# Mutating a minibinder against ribose-phosphate diphosphokinase

The target is bacterial ribose-phosphate diphosphokinase.

Target sequence: MPDSRGWGRATAAARGVPFSPVRVHVFPDRETLVRVSPPAAPHAVLVQQLHDPNSKLFPTLLAADALRRSGAQRVTLVAPYLPYMRQDAVFRPGECLSQKVFGRLLRLGFDRVLTLEAHLHRVPSLRAVVPGESLSAAPAISQWLGRHAPRACIAGPDGESARWVQAVARLSGLPDLVGEKERTGDRRVRVRFSAPLPARHVVLVDDIASSGATLAVAARSLYRLGAERVDAVVVHAIFARGAEELLRRAGVRRVVSCDTVPHPTNRIPCAPLVAAAL

Starting binder: GDDDEELDEEMAKNFKKNPRAQPLAAHLDPMLKLFDEEDDDDEEGKAHERRTRRVLDALRNSKDKKERREAGKQFRLWLEAFEEVWKKDRR

Structure prediction before any mutation:
């Protein structure tokens, strides 16, 4: 797809297969017409970053149809970021269940969906929503950290991600910092880290920064324990308004992200990881 | 222990055919290639890259049994971490 051409080229290069751009024409009423090159093989792979999904989903489905009409027998969607996964329940009477609707639309176009770090809470796996897999970005993050932060230790903002954080640390060859969630007599939840710190440079890792509040609390706690530098690495560069400023005020020196959603913080290419799973 | 040593040897001996090992190995190769194209001169970061490459080269090409077993040990540790997170529905 045109807005994901860089990701498409990188995935094709890592897989060692040809890349063909998708052409999109927009009419005055904002209808779209999609045209593809004939697929070189029975299995076609369509790459689309699905941030801002409402303007992109229908053209993505049109591209799947064009691939099938041109000879594809199986069509896989690579969606490095998959939206609507947090909208997984009816919370108030009259609300839709957006995850289920979005999943049905993807099943219409695609036999398989590959994504990175799908944000699943109330469903046990991505297969409850679409036929496909949610791959971990931990290997890409780990290799980047070993290469670019070789003197750091790795920490999560709370204890819920501890296994993922430990995996990132082990894959990078860096020490991890185990945090424990602490409930106090008030309603605040804090994350406490074990002293002493294994390194004075700490990298907080998480899948989405969102508001930045939990990462900011974690960063302040690490500085109180003697950290000299705290950075943050997130998978999906999706920031609520004010999140980056909140992190800066907490002393987070650098924010780095995977390239699943275009953002100035993108430094960790993930196409090789997805190409290995095709 | 002897059990750990057997697992390390099994990883090294069957590396190229091991369906558990190949997804991680397939990811590491493209990442190492991308790092080779960078102009960054951080020596500790370059040392990390060299260690990763050395493990993969030993598993693929070394004829030294001890070297292969040591590489197998390191790769098995990476593989255990990888498998905990790679696909959240690990069944």
């Amino acid at each position: 797809m045109p807005d994901s051409r860089g990701w498409g080229r990188a995935t094709a290069a890592a897989r060692g297969v040809p890349f063909s751009p998708v052409r999109v024409h927009v009419f005055p009423d904002r209808e779209t017409l999609v045209r593809v090159s004939p697929p070189a093989a029975p299995h076609a792979v369509l790459v689309q970053q699905l941030h801002d999904p409402n303007s992109k989903l229908f053209p993505t489905l049109l591209a799947a149809d064009a691939l099938r009409r041109s000879g594809a027998q199986r069509v896989t969607l690579v969606a490095p970021y998959l939206p609507y996964m947090r909208q997984d329940a009816v919370f108030r009477p009259g609300e839709c269940l957006s995850q289920k609707v979005f999943g049905r639309l993807l099943r219409l176009g695609f036999d398989r969906v590959l994504t990175l770090e799908a944000h699943l809470h109330r469903v046990p796996s991505l297969r409850a929503v679409v036929p496909g897999e949610s791959l971990s970005a931990a290997p890409a993050i780990s290799q980047w950290l070993g290469r670019h932060a070789p003197r750091a230790c790795i920490a999560g903002p709370d204890g819920e991600s501890a296994r993922w954080v430990q995996a990132v640390a082990r894959l990078s060859g860096l020490p991890d910092l185990v945090g424990e969630k602490e409930r106090t007599g008030d309603r605040r939840v804090r994350v406490r880290f074990s002293a002493p710190l294994p390194a004075r440079h700490v990298v907080l890792v998480d899948d989405i920064a969102s508001s930045g509040a939990t990462l900011a609390v974690a960063a302040r706690s690490l500085y109180r324990l003697g950290a000299e530098r705290v950075d943050a690495v997130v998978v999906h560069a999706i920031f609520a308004r004010g999140a980056e400023e909140l992190l800066r005020r907490a002393g987070v020196r650098r924010v780095v992200s995977c390239d699943t959603v275009p953002h100035p913080t993108n430094r960790i290419p993930c196409a090789p990881l997805v190409a290995a799973a095709l | 222990g002897d059990d750990d040593e057997e697992l390390d040897e099994e990883m090294a001996k069957n590396f190229k055919k091991n369906p558990r090992a190949q997804p991680l190995a397939a990811h590491l190769d493209p990442m190492l290639k991308l790092f080779d194209e960078e102009d960054d001169d951080d020596e500790e970061g370059k040392a990390h890259e060299r260690r990763t490459r050395r493990v993969l080269d030993a598993l693929r090409n070394s004829k030294d049994k001890k070297e292969r077993r040591e590489a197998g040990k390191q790769f098995r540790l990476w593989l255990e971490a990888f498998e905990e997170v790679w696909k959240k529905d690990r069944r």

All structures and binding outcomes here are computational predictions rather than measurements.

## F to D at position 35, E to D at position 44

Q: Binder F35 rests on target Q143 and R147, while binder E44 touches target P150 and salt-bridges R151. Claim: aspartate at both positions makes a better binder. Agree or disagree?

A: Disagree; it is predicted to bind worse than the starting design. No reliable pose emerges, but both shorter side chains may fall short of their partners.

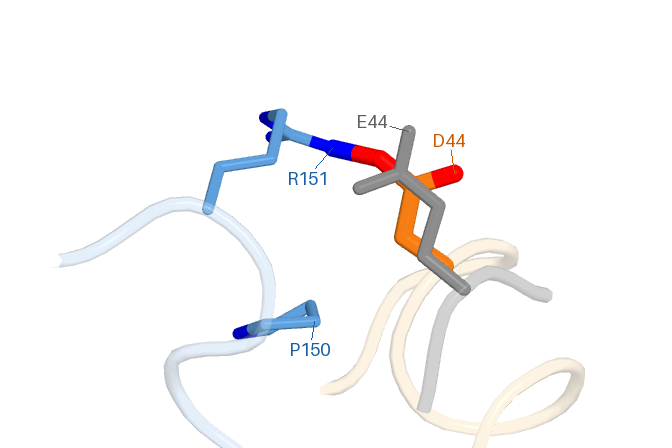
E to D at position 44 beside target P150 and R151, with the old side chain gray, the new orange and target residues blue. These views use one predicted model apiece and draw its polar contacts as dashes; the text follows the consensus of the predictions, so the two can differ.

## V to Y at position 85

Q: Binder V85 nestles against target S136, W164 and A167. Does tyrosine strengthen binding?

A: No, predicted binding gets weaker. The variant's placement is uncertain; the ring may be too bulky here.

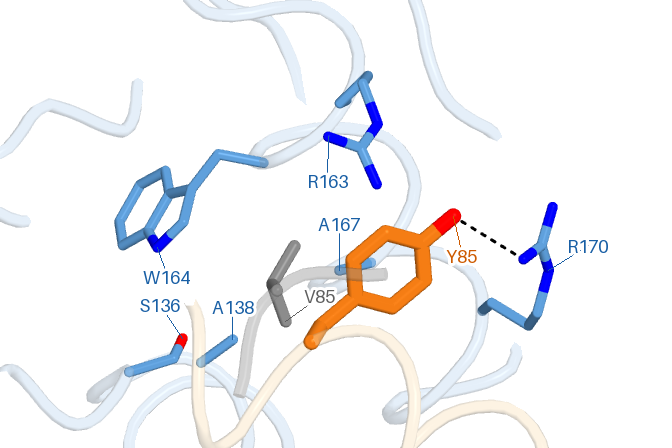
V to Y at position 85, near target S136, W164 and A167.

## F to I at position 35, V to A at position 85

Q: Binder F35 meets target Q143 and R147, and binder V85 meets target S136, W164 and A167. Could you check whether isoleucine and alanine give the target a stronger partner?

A: No, a far weaker one is predicted, with no dependable pose. Shrinking both side chains probably sacrifices packing.

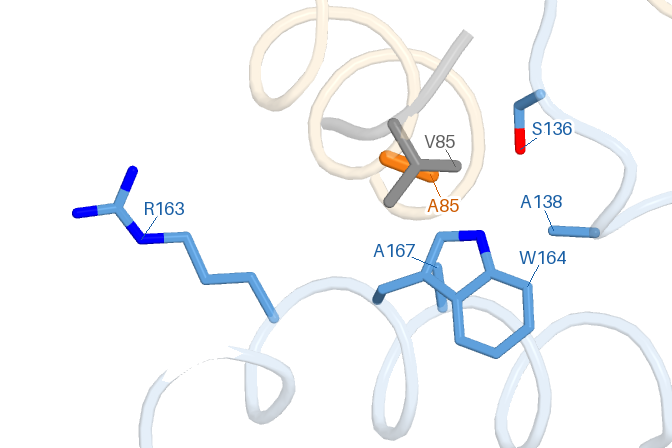
V to A at position 85, near target S136, W164 and A167.

## H to Y at position 48, V to F at position 85

Q: Binder H48 touches target G146 and S172, and binder V85 sits against target W164. Statement: these mutations would impair recognition. True?

A: True, recognition is predicted to suffer. Without a trustworthy pose, crowding by a ring at position 85 is only a guess.

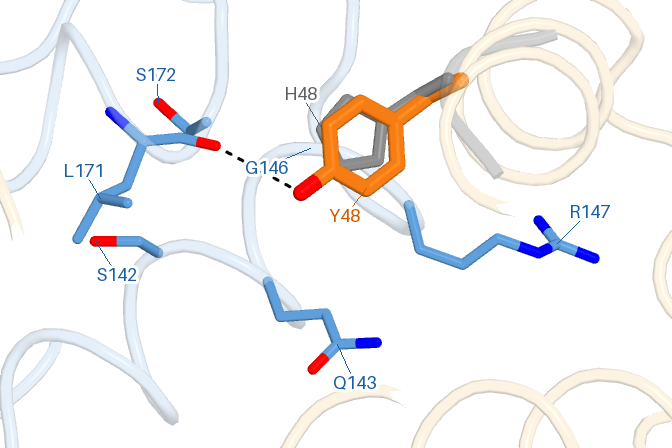
H to Y at position 48, near target G146 and S172.

## F to P at position 82, V to G at position 85

Q: Binder F82 leans on target P139, a helical turn from binder V85 on target A167. Claim: this variant beats the current lead. Agree or disagree?

A: Disagree; predicted binding is far worse, with no convincing pose. Proline and glycine likely remove packing and destabilize the helix.

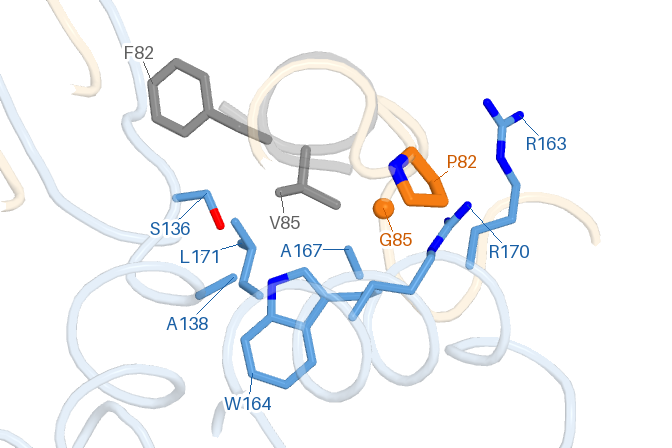
V to G at position 85 and F to P at position 82, overlaid on the earlier design's pose near target W164, A167 and L171.

## M to V at position 31, F to W at position 82

Q: Binder M31 grazes target A140, Q143 and P269, and binder F82 contacts target P139. Do valine and tryptophan strengthen binding?

A: No, predicted binding stays about the same, so the starting design remains the lead. Binder V31 meets target Q143 and P272, binder W82 keeps target P139, and binder W86 gains target A276 and A277. These hydrophobic swaps seem merely tolerated.

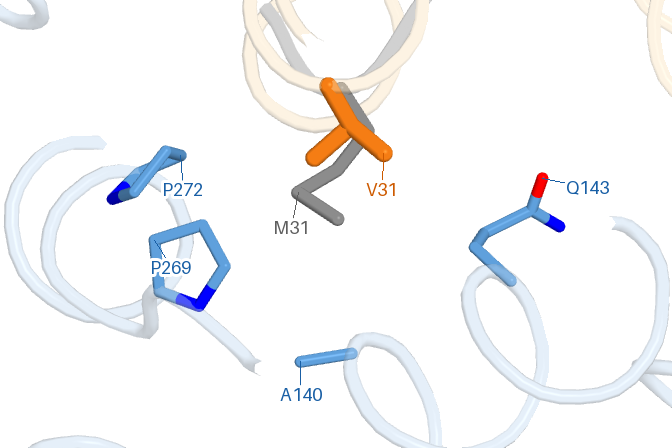
M to V at position 31, near target Q143 and P272.

## D to N at position 40

Q: Binder loop residue D40 holds target R147 through packing, a salt bridge and a backbone hydrogen bond, and hydrogen-bonds to target H148. Could you check whether asparagine makes a stronger partner?

A: Yes, a far stronger one is predicted, and it becomes the current lead. Yet neutral N40 only brushes target R147, and binder E84 loses its salt bridge to target R170. The contacts do not explain the gain.

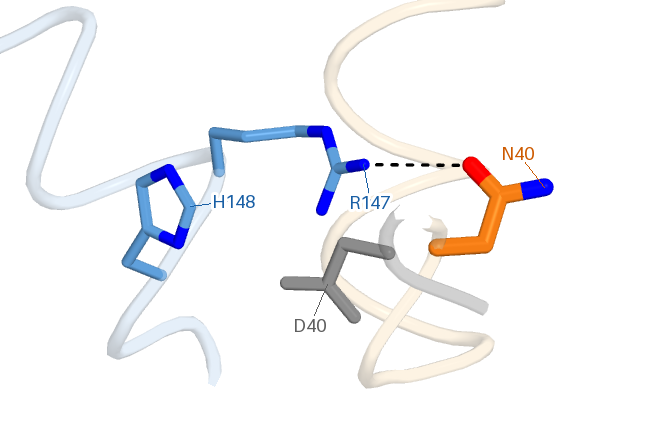
D to N at position 40, near target R147 and H148.

## E to F at position 84, K to R at position 87

Q: Binder E84 salt-bridges target R163. Binder K87 salt-bridges target E133, touches L135 and lies near the positive R112. Statement: these mutations would impair recognition. True?

A: True, predicted recognition is greatly impaired. Binder R87 keeps its salt bridge but leaves target L135, while binder F84 touches target R163 without pairing charges. Either loss could matter.

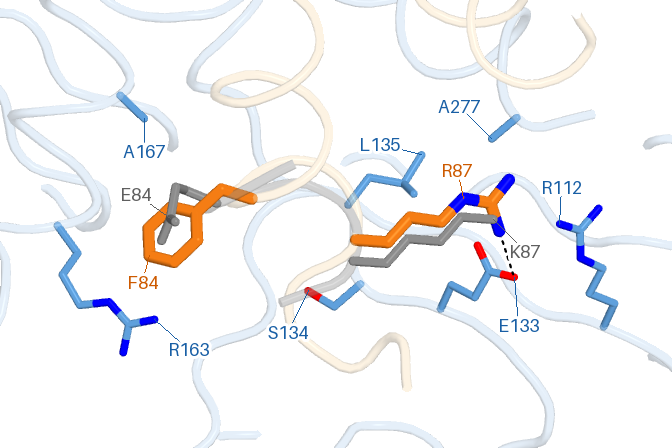
K to R at position 87 and E to F at position 84, near target E133, L135 and R163.

## D to E at position 41

Q: Binder loop residue D41 has no lasting target contact. Claim: glutamate makes a better binder. Agree or disagree?

A: Disagree; predicted binding is far worse. E41 is equally unengaged, while binder M31 loses target P272 and binder K87 loses target L135. The effect may be indirect, as no local contact explains it.

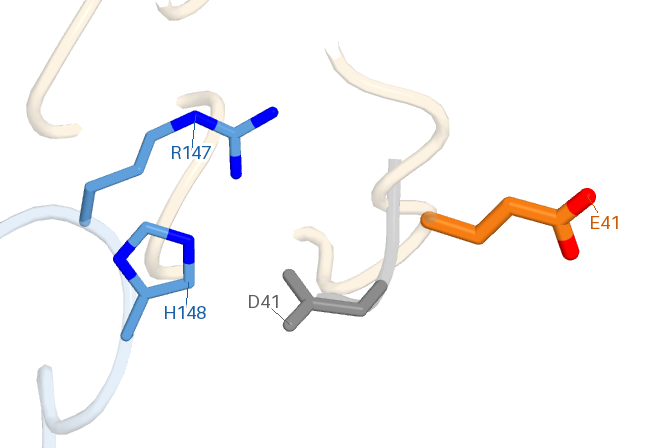
D to E at position 41, with target R147 and H148.

## A to G at position 26, E to R at position 44

Q: Binder A26 skims target A276, and binder E44 pairs with target R151. Do glycine and arginine strengthen binding?

A: No, modelled binding weakens. Binder R44 still contacts target P150 and R151, but now puts like charges together. Repulsion is a plausible cause, and glycine may also loosen its helix.

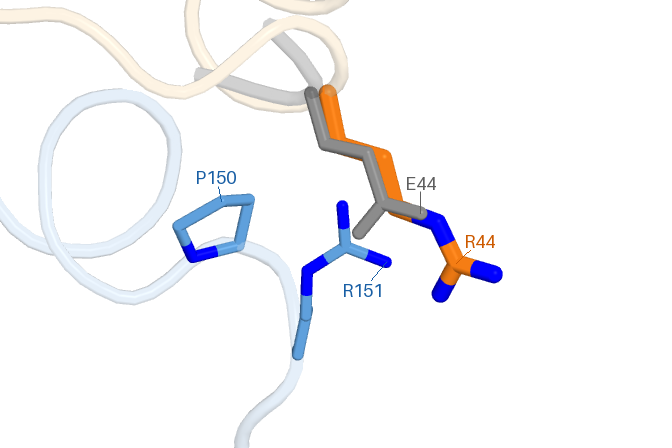
E to R at position 44, near target P150 and R151.

## P to S at position 30, H to Y at position 48

Q: Binder P30 touches target A14 and P272, and binder H48 touches target G146. Could you check whether serine and tyrosine make a stronger partner?

A: Yes, a stronger one is predicted, and both carry forward. Binder S30 keeps target P272, while binder Y48 covers target Q143, G146, R147 and S172 and hydrogen-bonds to Q143. Broader packing may help, as may removing a helical proline. Tyrosine's earlier setback could reflect the accompanying mutation at position 85.

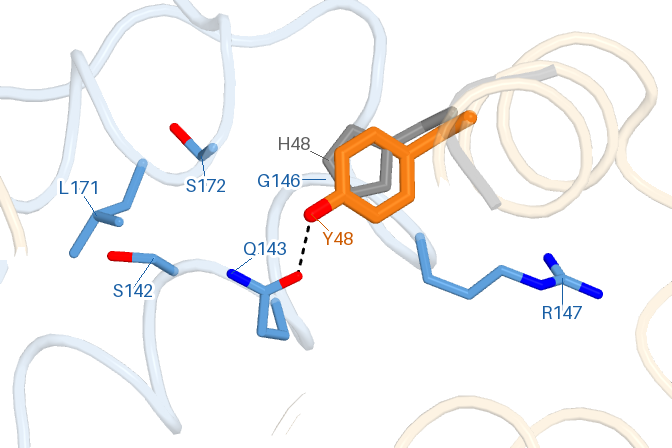
H to Y at position 48, near target Q143, G146, R147 and S172.

## S to V at position 30, W to F at position 86

Q: Binder S30 touches target P272. Binder W86 lies on target L273, A276 and A277 and hydrogen-bonds to S136, backbone to backbone. Statement: these mutations would impair recognition. True?

A: True, computed recognition falls sharply. Both new residues keep those contacts, but others disappear, including binder H27 against target P139. The smaller ring may seat the binder differently, or valine may suit the helix poorly.

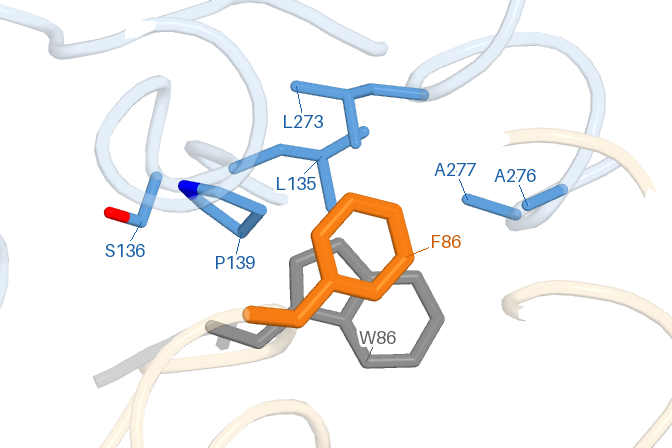
W to F at position 86, near target S136, L273, A276 and A277.

## H to F at position 27, Y to F at position 48

Q: Binder H27 contacts target P139, A140, Q143 and L273, and binder Y48 hydrogen-bonds to target Q143. Claim: two phenylalanines beat the current lead. Agree or disagree?

A: Agree, the variant is predicted to bind better, and both are kept. Binder F27 adds target P272, while binder F48 retains its packing without the hydrogen bond. These largely nonpolar surfaces may prefer less polar rings.

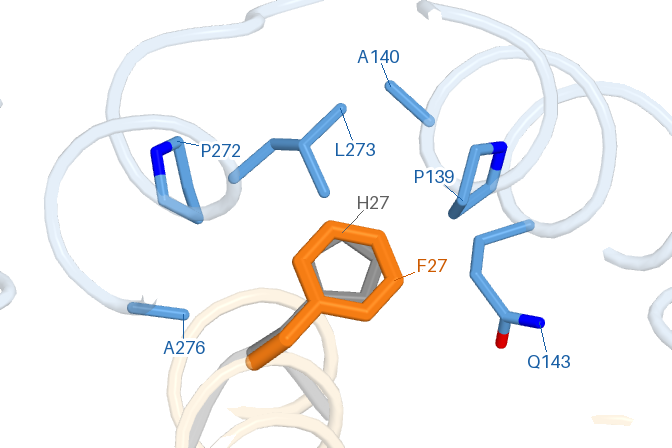
H to F at position 27, near target P139, A140, P272 and L273.

## N to D at position 40, K to F at position 87

Q: Binder N40 now hydrogen-bonds to target R147 and H148, and binder K87 pairs with target E133. Do aspartate and phenylalanine strengthen binding?

A: No, predicted binding stays about level, and neither is kept. Binder D40 regains its salt bridge to target R147, while uncharged binder F87 rests on target E133, L135 and A277. Given asparagine's earlier benefit, opposing effects may cancel.

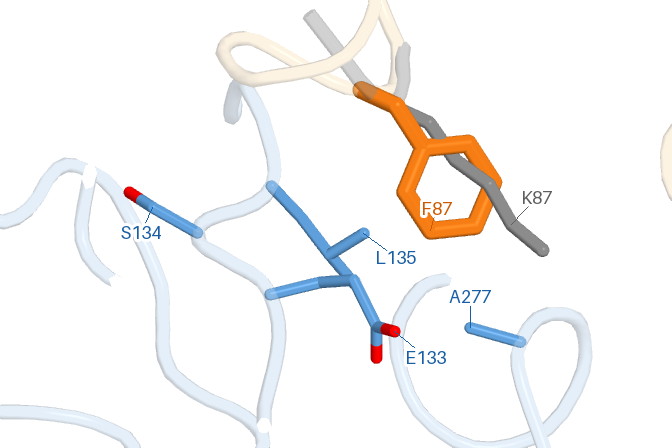
K to F at position 87, near target E133, L135 and A277.

## F to D at position 35, E to G at position 44

Q: Binder F35 covers target Q143 and R147, and binder E44 engages target P150 and R151. Could you check whether aspartate and glycine make a stronger partner?

A: No, a weaker one is expected. Binder D35 makes no stable contact, and binder G44 cannot form the salt bridge. Those losses, and lost hydrogen bonds from the loop between them, probably contribute.

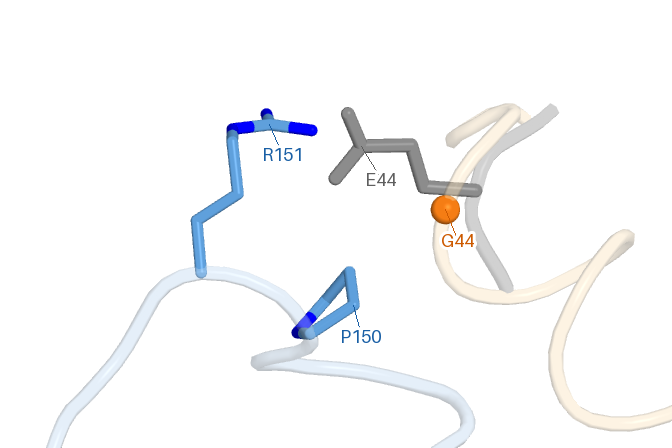
E to G at position 44, near target P150 and R151.

## R to N at position 90

Q: Binder R90 just reaches target A118. Statement: asparagine would impair recognition. True?

A: Not true; predicted recognition stays steady, and the lead is unchanged. Binder N90 has no persistent contact, suggesting a peripheral position.

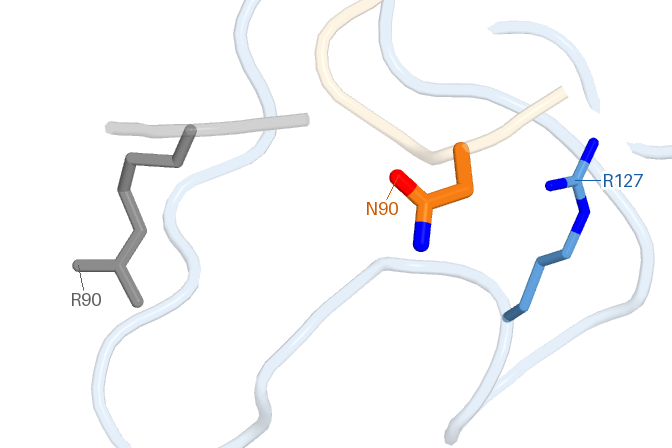
R to N at position 90 with target R127, the old binder overlaid on the new pose.

## What the predictions favor

The best design, predicted to bind far better than the start, carries H to F at position 27, P to S at position 30, D to N at position 40 and H to F at position 48.

Final binder: GDDDEELDEEMAKNFKKNPRAQPLAAFLDSMLKLFDEEDNDDEEGKAFERRTRRVLDALRNSKDKKERREAGKQFRLWLEAFEEVWKKDRR

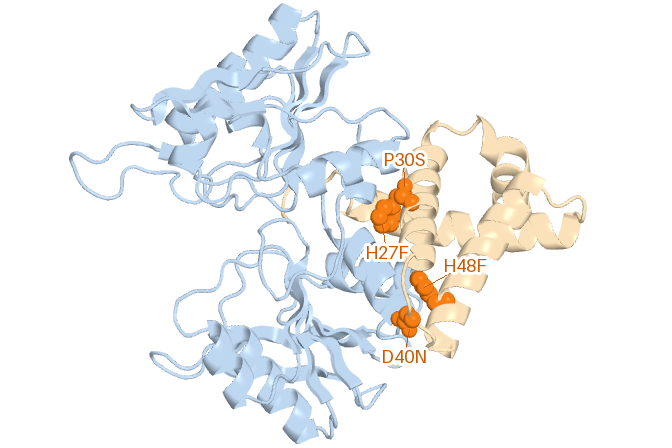
The final complex, with the target pale blue, the binder pale orange and side chains that differ from the start as orange spheres.

The predictions favor aromatic packing: binder F27 on target P139, P272 and L273, binder F35 and F48 along target Q143 and R147, binder F82 on target P139, and binder W86 on target L273, A276 and A277. Binder position 85 seems to need valine's compact hydrophobic shape, since every variant with something larger or smaller fares worse.

Around this core, the favored design pairs binder E44, E84 and K87 with target R151, R170 and E133, respectively. It has serine at position 30 and neutral asparagine at position 40, the only retained mutation tested alone.

The predictions argue against aspartate at binder position 35, shortening or reversing the charge of E44, shrinking W86, and putting proline or glycine in interface helices, though all these lessons come from paired mutations. They also favor leaving binder D41 alone, even though it makes no lasting contact.